The target is a bacterial BLUF domain-containing protein.

Target sequence: MGYTICYISKAKDDLTESQIEEIFNKTYTENSLKSITGILLHGMGNFFQILEGEKNHILPLYEENIKNDERHSDIFEVINKPKDTAIFANYRTHFNIIRTNEQLEDVKKYLREHEINTTTDKFQRLLNSFIL

Starting minibinder sequence: MSIEEEADARLRRLLINGGNIELLEEEIKWLKEQIEKTEDEEERKILAEQLELVIEMYAFQIKKAAQQ

Here is the predicted structure of the unmutated complex.
Amino acid sequence: MGYTICYISKAKDDLTESQIEEIFNKTYTENSLKSITGILLHGMGNFFQILEGEKNHILPLYEENIKNDERHSDIFEVINKPKDTAIFANYRTHFNIIRTNEQLEDVKKYLREHEINTTTDKFQRLLNSFIL
Amino acid sequence: MSIEEEADARLRRLLINGGNIELLEEEIKWLKEQIEKTEDEEERKILAEQLELVIEMYAFQIKKAAQQ
């Protein structure tokens, strides 16, 4: 029933800060309405996103909307499989936009202090490598 | 540069390059070699965690390529 997708993608070169903020705000609102938890970051010319929720919400969102969004390309899936737990279900605003290094460090702290499992370890390795 | 810092930098290169299959294969080889050479248990744990992640990334890329 639960499903998790983690991907990184190349952001379109000509996106302005205003356009990125629009993406952030819309993603936050729409994912919150669907009870999707996780994070979204932008840095290094890339988007990085974790999506957790019901399979019937996650897969259509990813396959139909995210994969077809022209504002990014070269989507690289890191995790795409069923998961029993939502790691970010009780983290801050459930789905979270990470805009600052302070916010990124807060996510890393949360993962270190939360339930230890292979998925949490993978998220920690990925976030340690990411630069905003 | 510590093993952890090098592992972070190498993972970053994989992500920026869209998970290129040849780079993933090279990273798997490098990680296996480092695990054999590294005696420190915490460093070996970091390398093992990254190896597990990179193998999973590689499997996704192989599956994706086979569907083309």

Every structure and effect described here was predicted by computer, and nothing was measured in a lab.

The first mutant carried L53M in the binder's third helix, where leucine rested against the target's K122 and L126. With this replacement, predicted binding was much looser than for the starting design. Methionine kept those contacts and also reached the target's V78, so lost contacts did not explain the drop. The site may have preferred leucine's compact, branched shape.

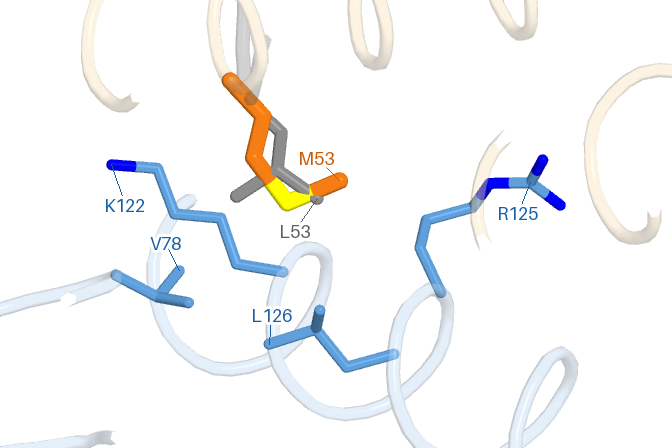
L53M beside target V78, K122, R125 and L126, with the old side chain gray, the new one orange and target residues blue. Here and below, any dashes link polar atoms that lie close in one sampled model; the description keeps to bonds found in a majority of the models.

D8E lengthened a first-helix aspartate that formed a salt bridge with the target's R125 and leaned on N128. The modelled complex was far weaker than the starting one. Glutamate still touched N128 but lost the bridge, while R125 paired with binder E49 and lost its hydrogen bond to binder Q50. Aspartate's reach probably mattered along with its charge.

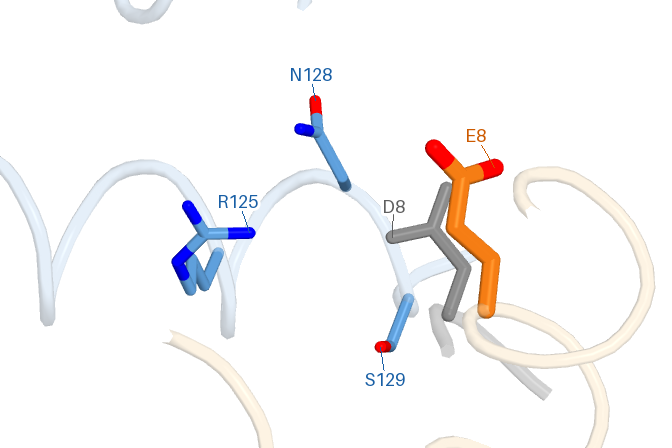
D8E with target R125, N128 and S129.

R12K replaced a first-helix arginine that lay against the target's M44, S129 and I131 and hydrogen-bonded to the S129 backbone. For this mutant, computed binding was much lower. It could not be placed reliably on the target. Lysine kept the charge, suggesting that arginine's flat, hydrogen-bonding tip was what the site needed.

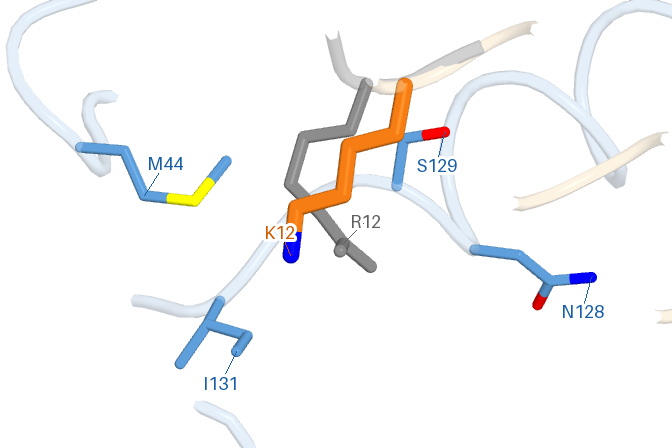
R12K with target M44, N128, S129 and I131.

L15N put a polar residue in the first helix where leucine nestled among the target's I8, F76 and L126. The expected affinity fell sharply. Asparagine hydrogen-bonded to the target's S129 and made a backbone hydrogen bond with N46, but these apparently could not repay the loss of hydrophobic packing.

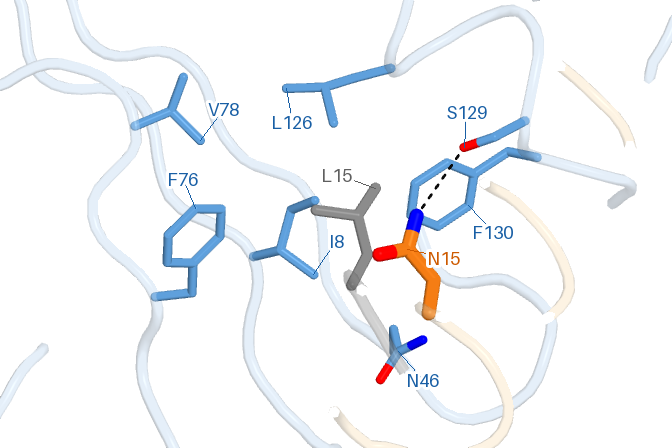
L15N with target I8, N46, F76, L126 and S129.

L53E introduced an acid in place of the leucine touching the target's K122 and L126. Once it was made, the predicted interaction was severely undermined. No dependable binding arrangement emerged. Despite the nearby lysine, a carboxylate was probably a poor substitute for leucine against L126.

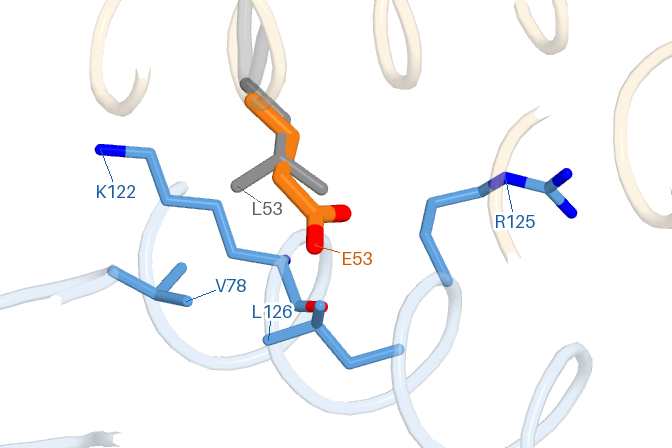
L53E, overlaid on the earlier design's pose, with target V78, K122, R125 and L126.

Q50L removed a third-helix amide that hydrogen-bonded to the target's R125. With leucine there, the model gave looser binding. The new side chain touched R125 but could not accept a hydrogen bond, which likely accounted for the loss.

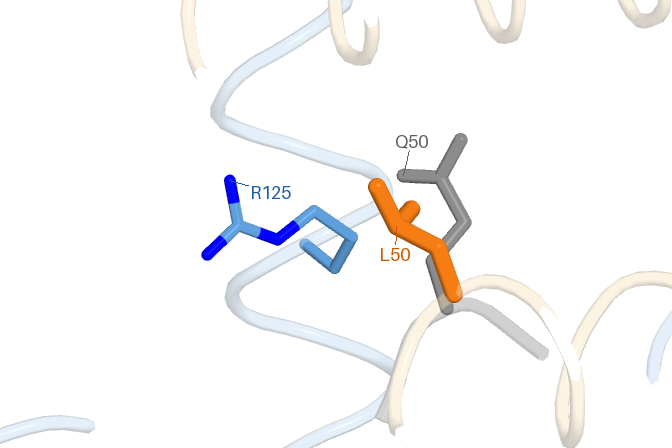
Q50L with target R125.

R12F put an aromatic ring in place of the arginine contacting the target's M44, S129 and I131. The complex was predicted to be much weaker. Phenylalanine met M44, S129 and F130, but lost I131 and the hydrogen bond to the S129 backbone. New polar contacts from binder E4 and D8 did not compensate. As with lysine, arginine's particular shape and bonding seemed hard to replace.

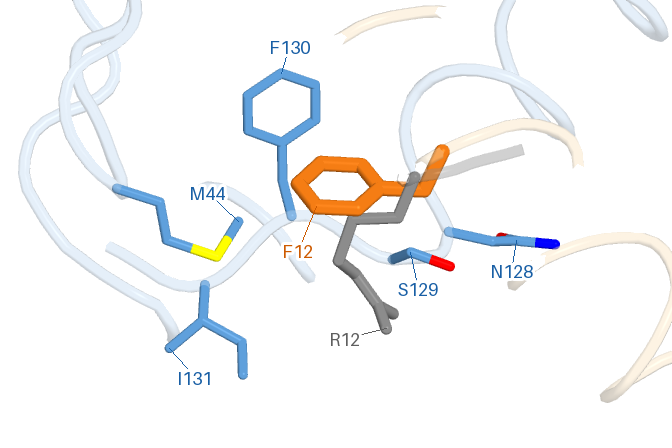
R12F with target M44, S129, F130 and I131.

L15F enlarged the leucine that sat among the target's I8, F76 and L126. Modelled binding held about steady, and the starting sequence remained the best design so far. The ring kept I8 and L126 and traded F76 for M44, and the residue made a backbone hydrogen bond with N46. Unlike asparagine, it presumably preserved enough hydrophobic contact.

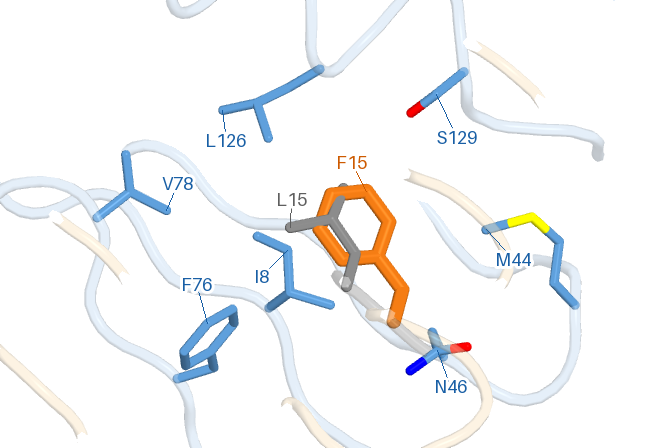
L15F with target I8, M44, N46, F76 and L126.

A7Y added bulk at a first-helix alanine that only grazed the target's R125. The computed affinity dropped steeply. Tyrosine found no lasting contact with the target, and the contacts did not explain so large a loss.

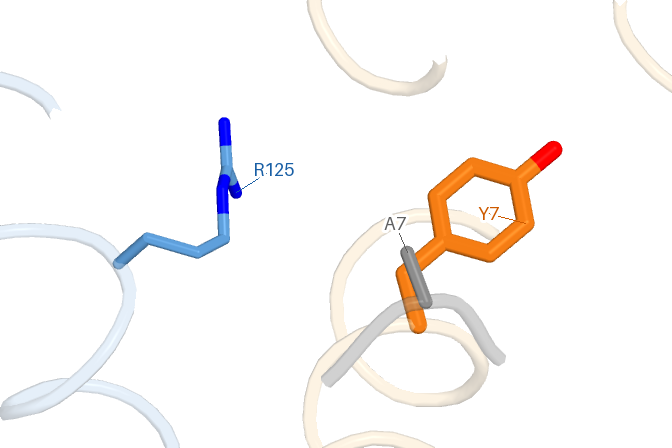
A7Y with target R125.

L15R brought a positive charge to the leucine's place among the target's I8, F76 and L126. This badly undermined the predicted interaction. The binder's placement became uncertain, probably because burying a charge among these nonpolar residues was too costly.

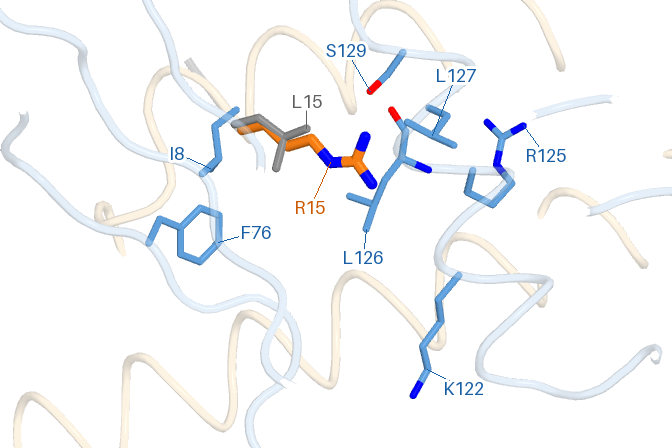
L15R, overlaid on the earlier design's pose, with target residues including I8, F76 and L126.

Q50E turned the amide that hydrogen-bonded to the target's R125 into an acid. Predicted binding was looser. Glutamate did form a salt bridge with R125, but binder D8 lost contact with the target's N128, and binder E49 with D121. Another acid around this arginine may have disturbed its neighbours more than it helped.

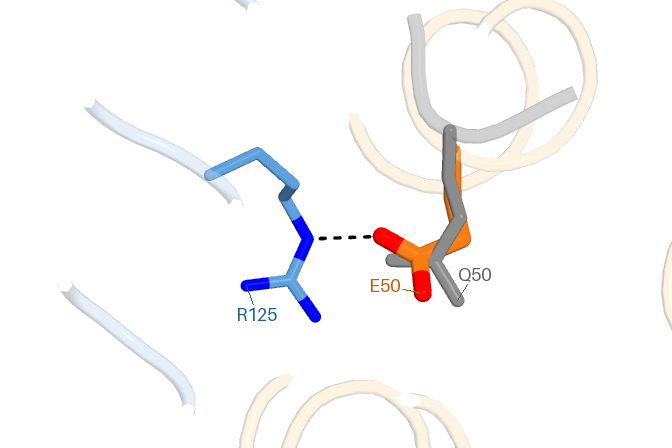
Q50E with target R125.

L14Q made a polar residue of a first-helix leucine that only brushed the target's F76. The modelled complex was tighter, and this mutant became the best design so far and the base for what followed. Glutamine had no consistent target contact, so any benefit was probably indirect. Binder R12 gained a hydrogen bond to the target's N128 backbone, binder E56 reached F76, and binder L15 shifted from F76 and L126 to F130.

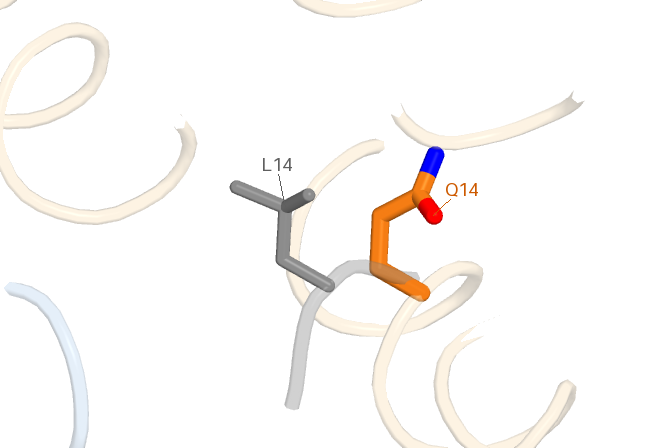
L14Q, with no target residue near enough to draw.

D8Q, added to the L14Q design, removed the charge of the aspartate that paired with the target's R125 and touched N128. Computed binding was far lower. The new residue hydrogen-bonded with the target's N128 and S129, but R125 again turned to binder E49. Both replacements at position 8 lost its salt bridge, suggesting that the short acid held R125 in a favorable arrangement.

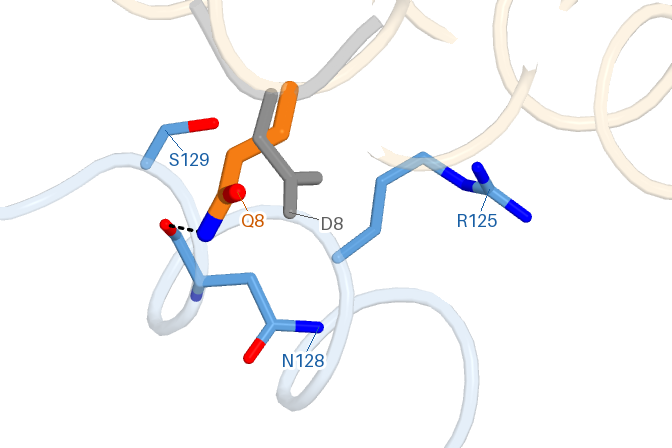
D8Q with target R125, N128 and S129.

Q50N shortened a glutamine that, in the L14Q design, was scarcely in contact with the target's R125. The expected affinity rose, and the replacement was kept alongside L14Q. Asparagine restored the hydrogen bond to R125, while binder L11 regained contact with R125 and binder D8 gained a backbone hydrogen bond with S129. A short, neutral amide seemed to suit this spot better than leucine or glutamate had.

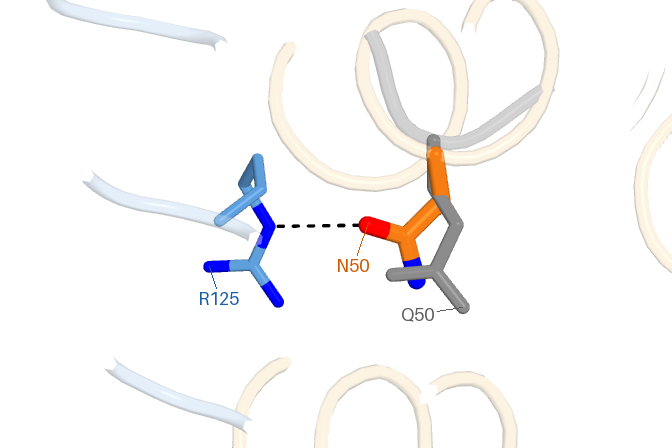
Q50N with target R125.

L53W put a large ring system at the leucine now touching the target's K122, R125 and L126. The predicted interaction was greatly weakened relative to the best design so far. The mutant had no trustworthy docked position, and tryptophan was probably too bulky. Together with methionine and glutamate, it pointed to a site closely fitted to leucine.

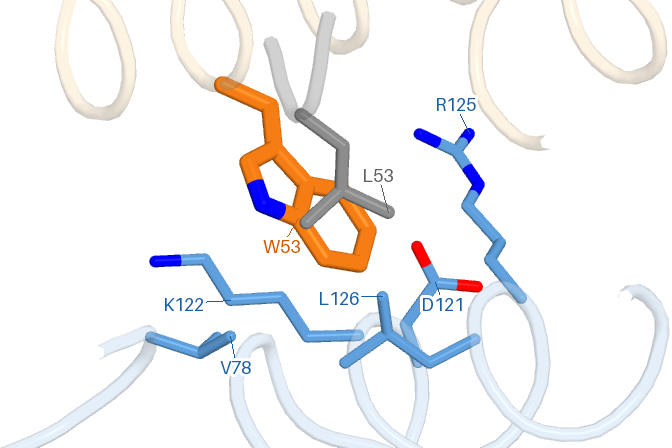
L53W with target V78, D121, K122, R125 and L126.

E49W replaced a third-helix glutamate that touched the target's R125 and lay close to the like-charged D121. Modelled binding was essentially unchanged, and the replacement was not kept. Tryptophan removed the charge repulsion and lay across the target's D121, K122 and R125, but binder D8 lost its backbone hydrogen bond with S129 and binder L53 lost R125. Gains and losses may have cancelled.

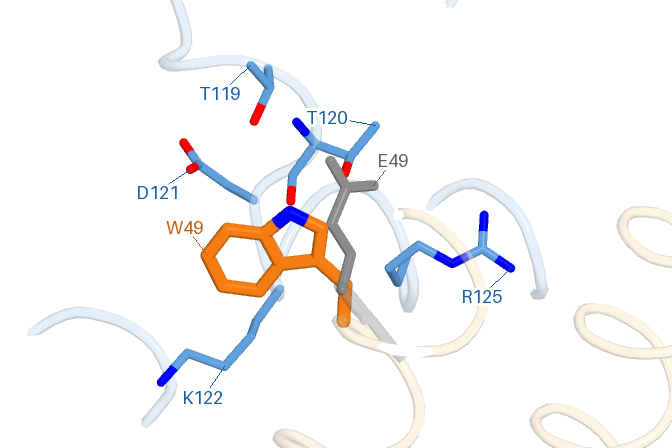
E49W with target residues including D121, K122 and R125.

K64G removed a third-helix side chain that formed a salt bridge with the target's D74. The complex was computed to be looser than with the best design so far. Glycine made no sustained target contact. The missing bridge was a likely cause, and glycine may also have destabilized the helix.

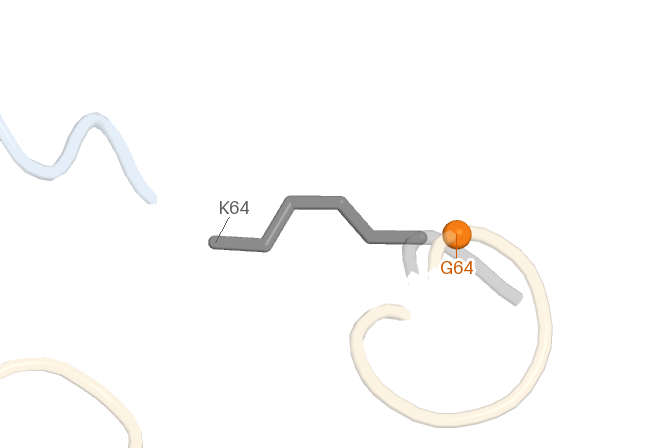
K64G, with the old binder overlaid on the new pose and no target residue near enough to draw.

F60W enlarged a third-helix ring lying against the target's D74, I75 and F76. Predicted binding was higher, and the replacement was kept. Tryptophan covered I75, F76 and E77 and hydrogen-bonded to the I75 backbone. Its indole probably helped by combining broad packing with a hydrogen-bond donor that phenylalanine lacked.

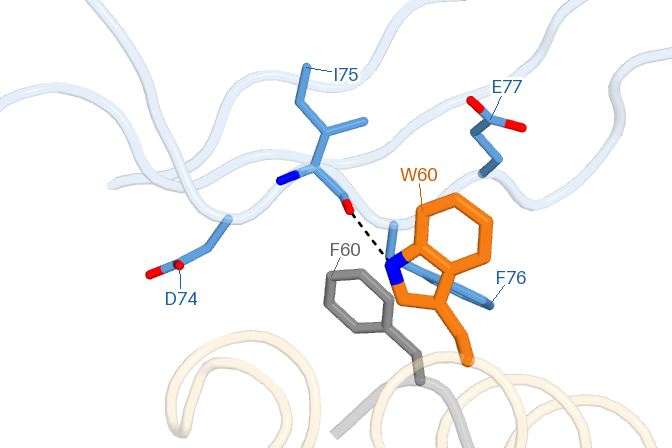
F60W with target D74, I75, F76 and E77.

The best design overall combined L14Q, Q50N and F60W. It was predicted to bind far better than the starting design, with a confidently modelled interface.

Final sequence: MSIEEEADARLRRQLINGGNIELLEEEIKWLKEQIEKTEDEEERKILAENLELVIEMYAWQIKKAAQQ

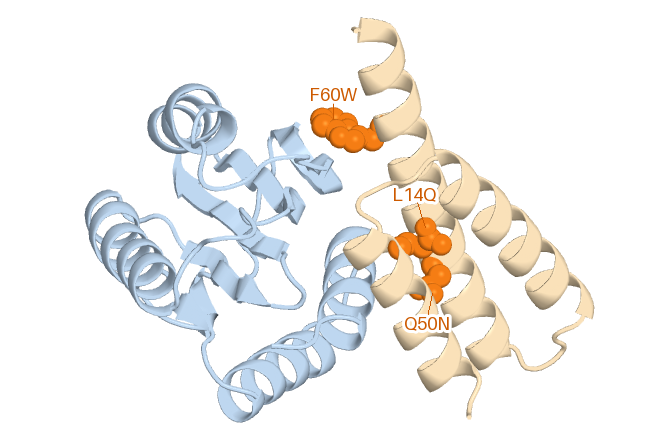
The final complex, with the target pale blue, the binder pale orange and the changed side chains as orange spheres.

The predictions favored a hydrophobic centre against the target's I8, M44, F76 and L126, supplied by binder L11, L15, I16, L53 and M57. Only positions 15 and 53 of these were varied: the former accepted leucine or phenylalanine, while the latter tolerated none of the alternatives to leucine. Around this centre, they favored specific polar partners: binder D8 and N50 for the target's R125, R12 for the S129 backbone, W60 for the I75 backbone and K64 for D74. Glutamine was preferred to leucine at binder position 14, and position 49 tolerated tryptophan without benefit.

The models disfavored polar or charged side chains in the hydrophobic centre, tyrosine at binder position 7, leucine or glutamate at 50 and glycine at 64. Even conservative replacements of binder D8, R12 and L53 were predicted to be costly, so those residues looked best left in place.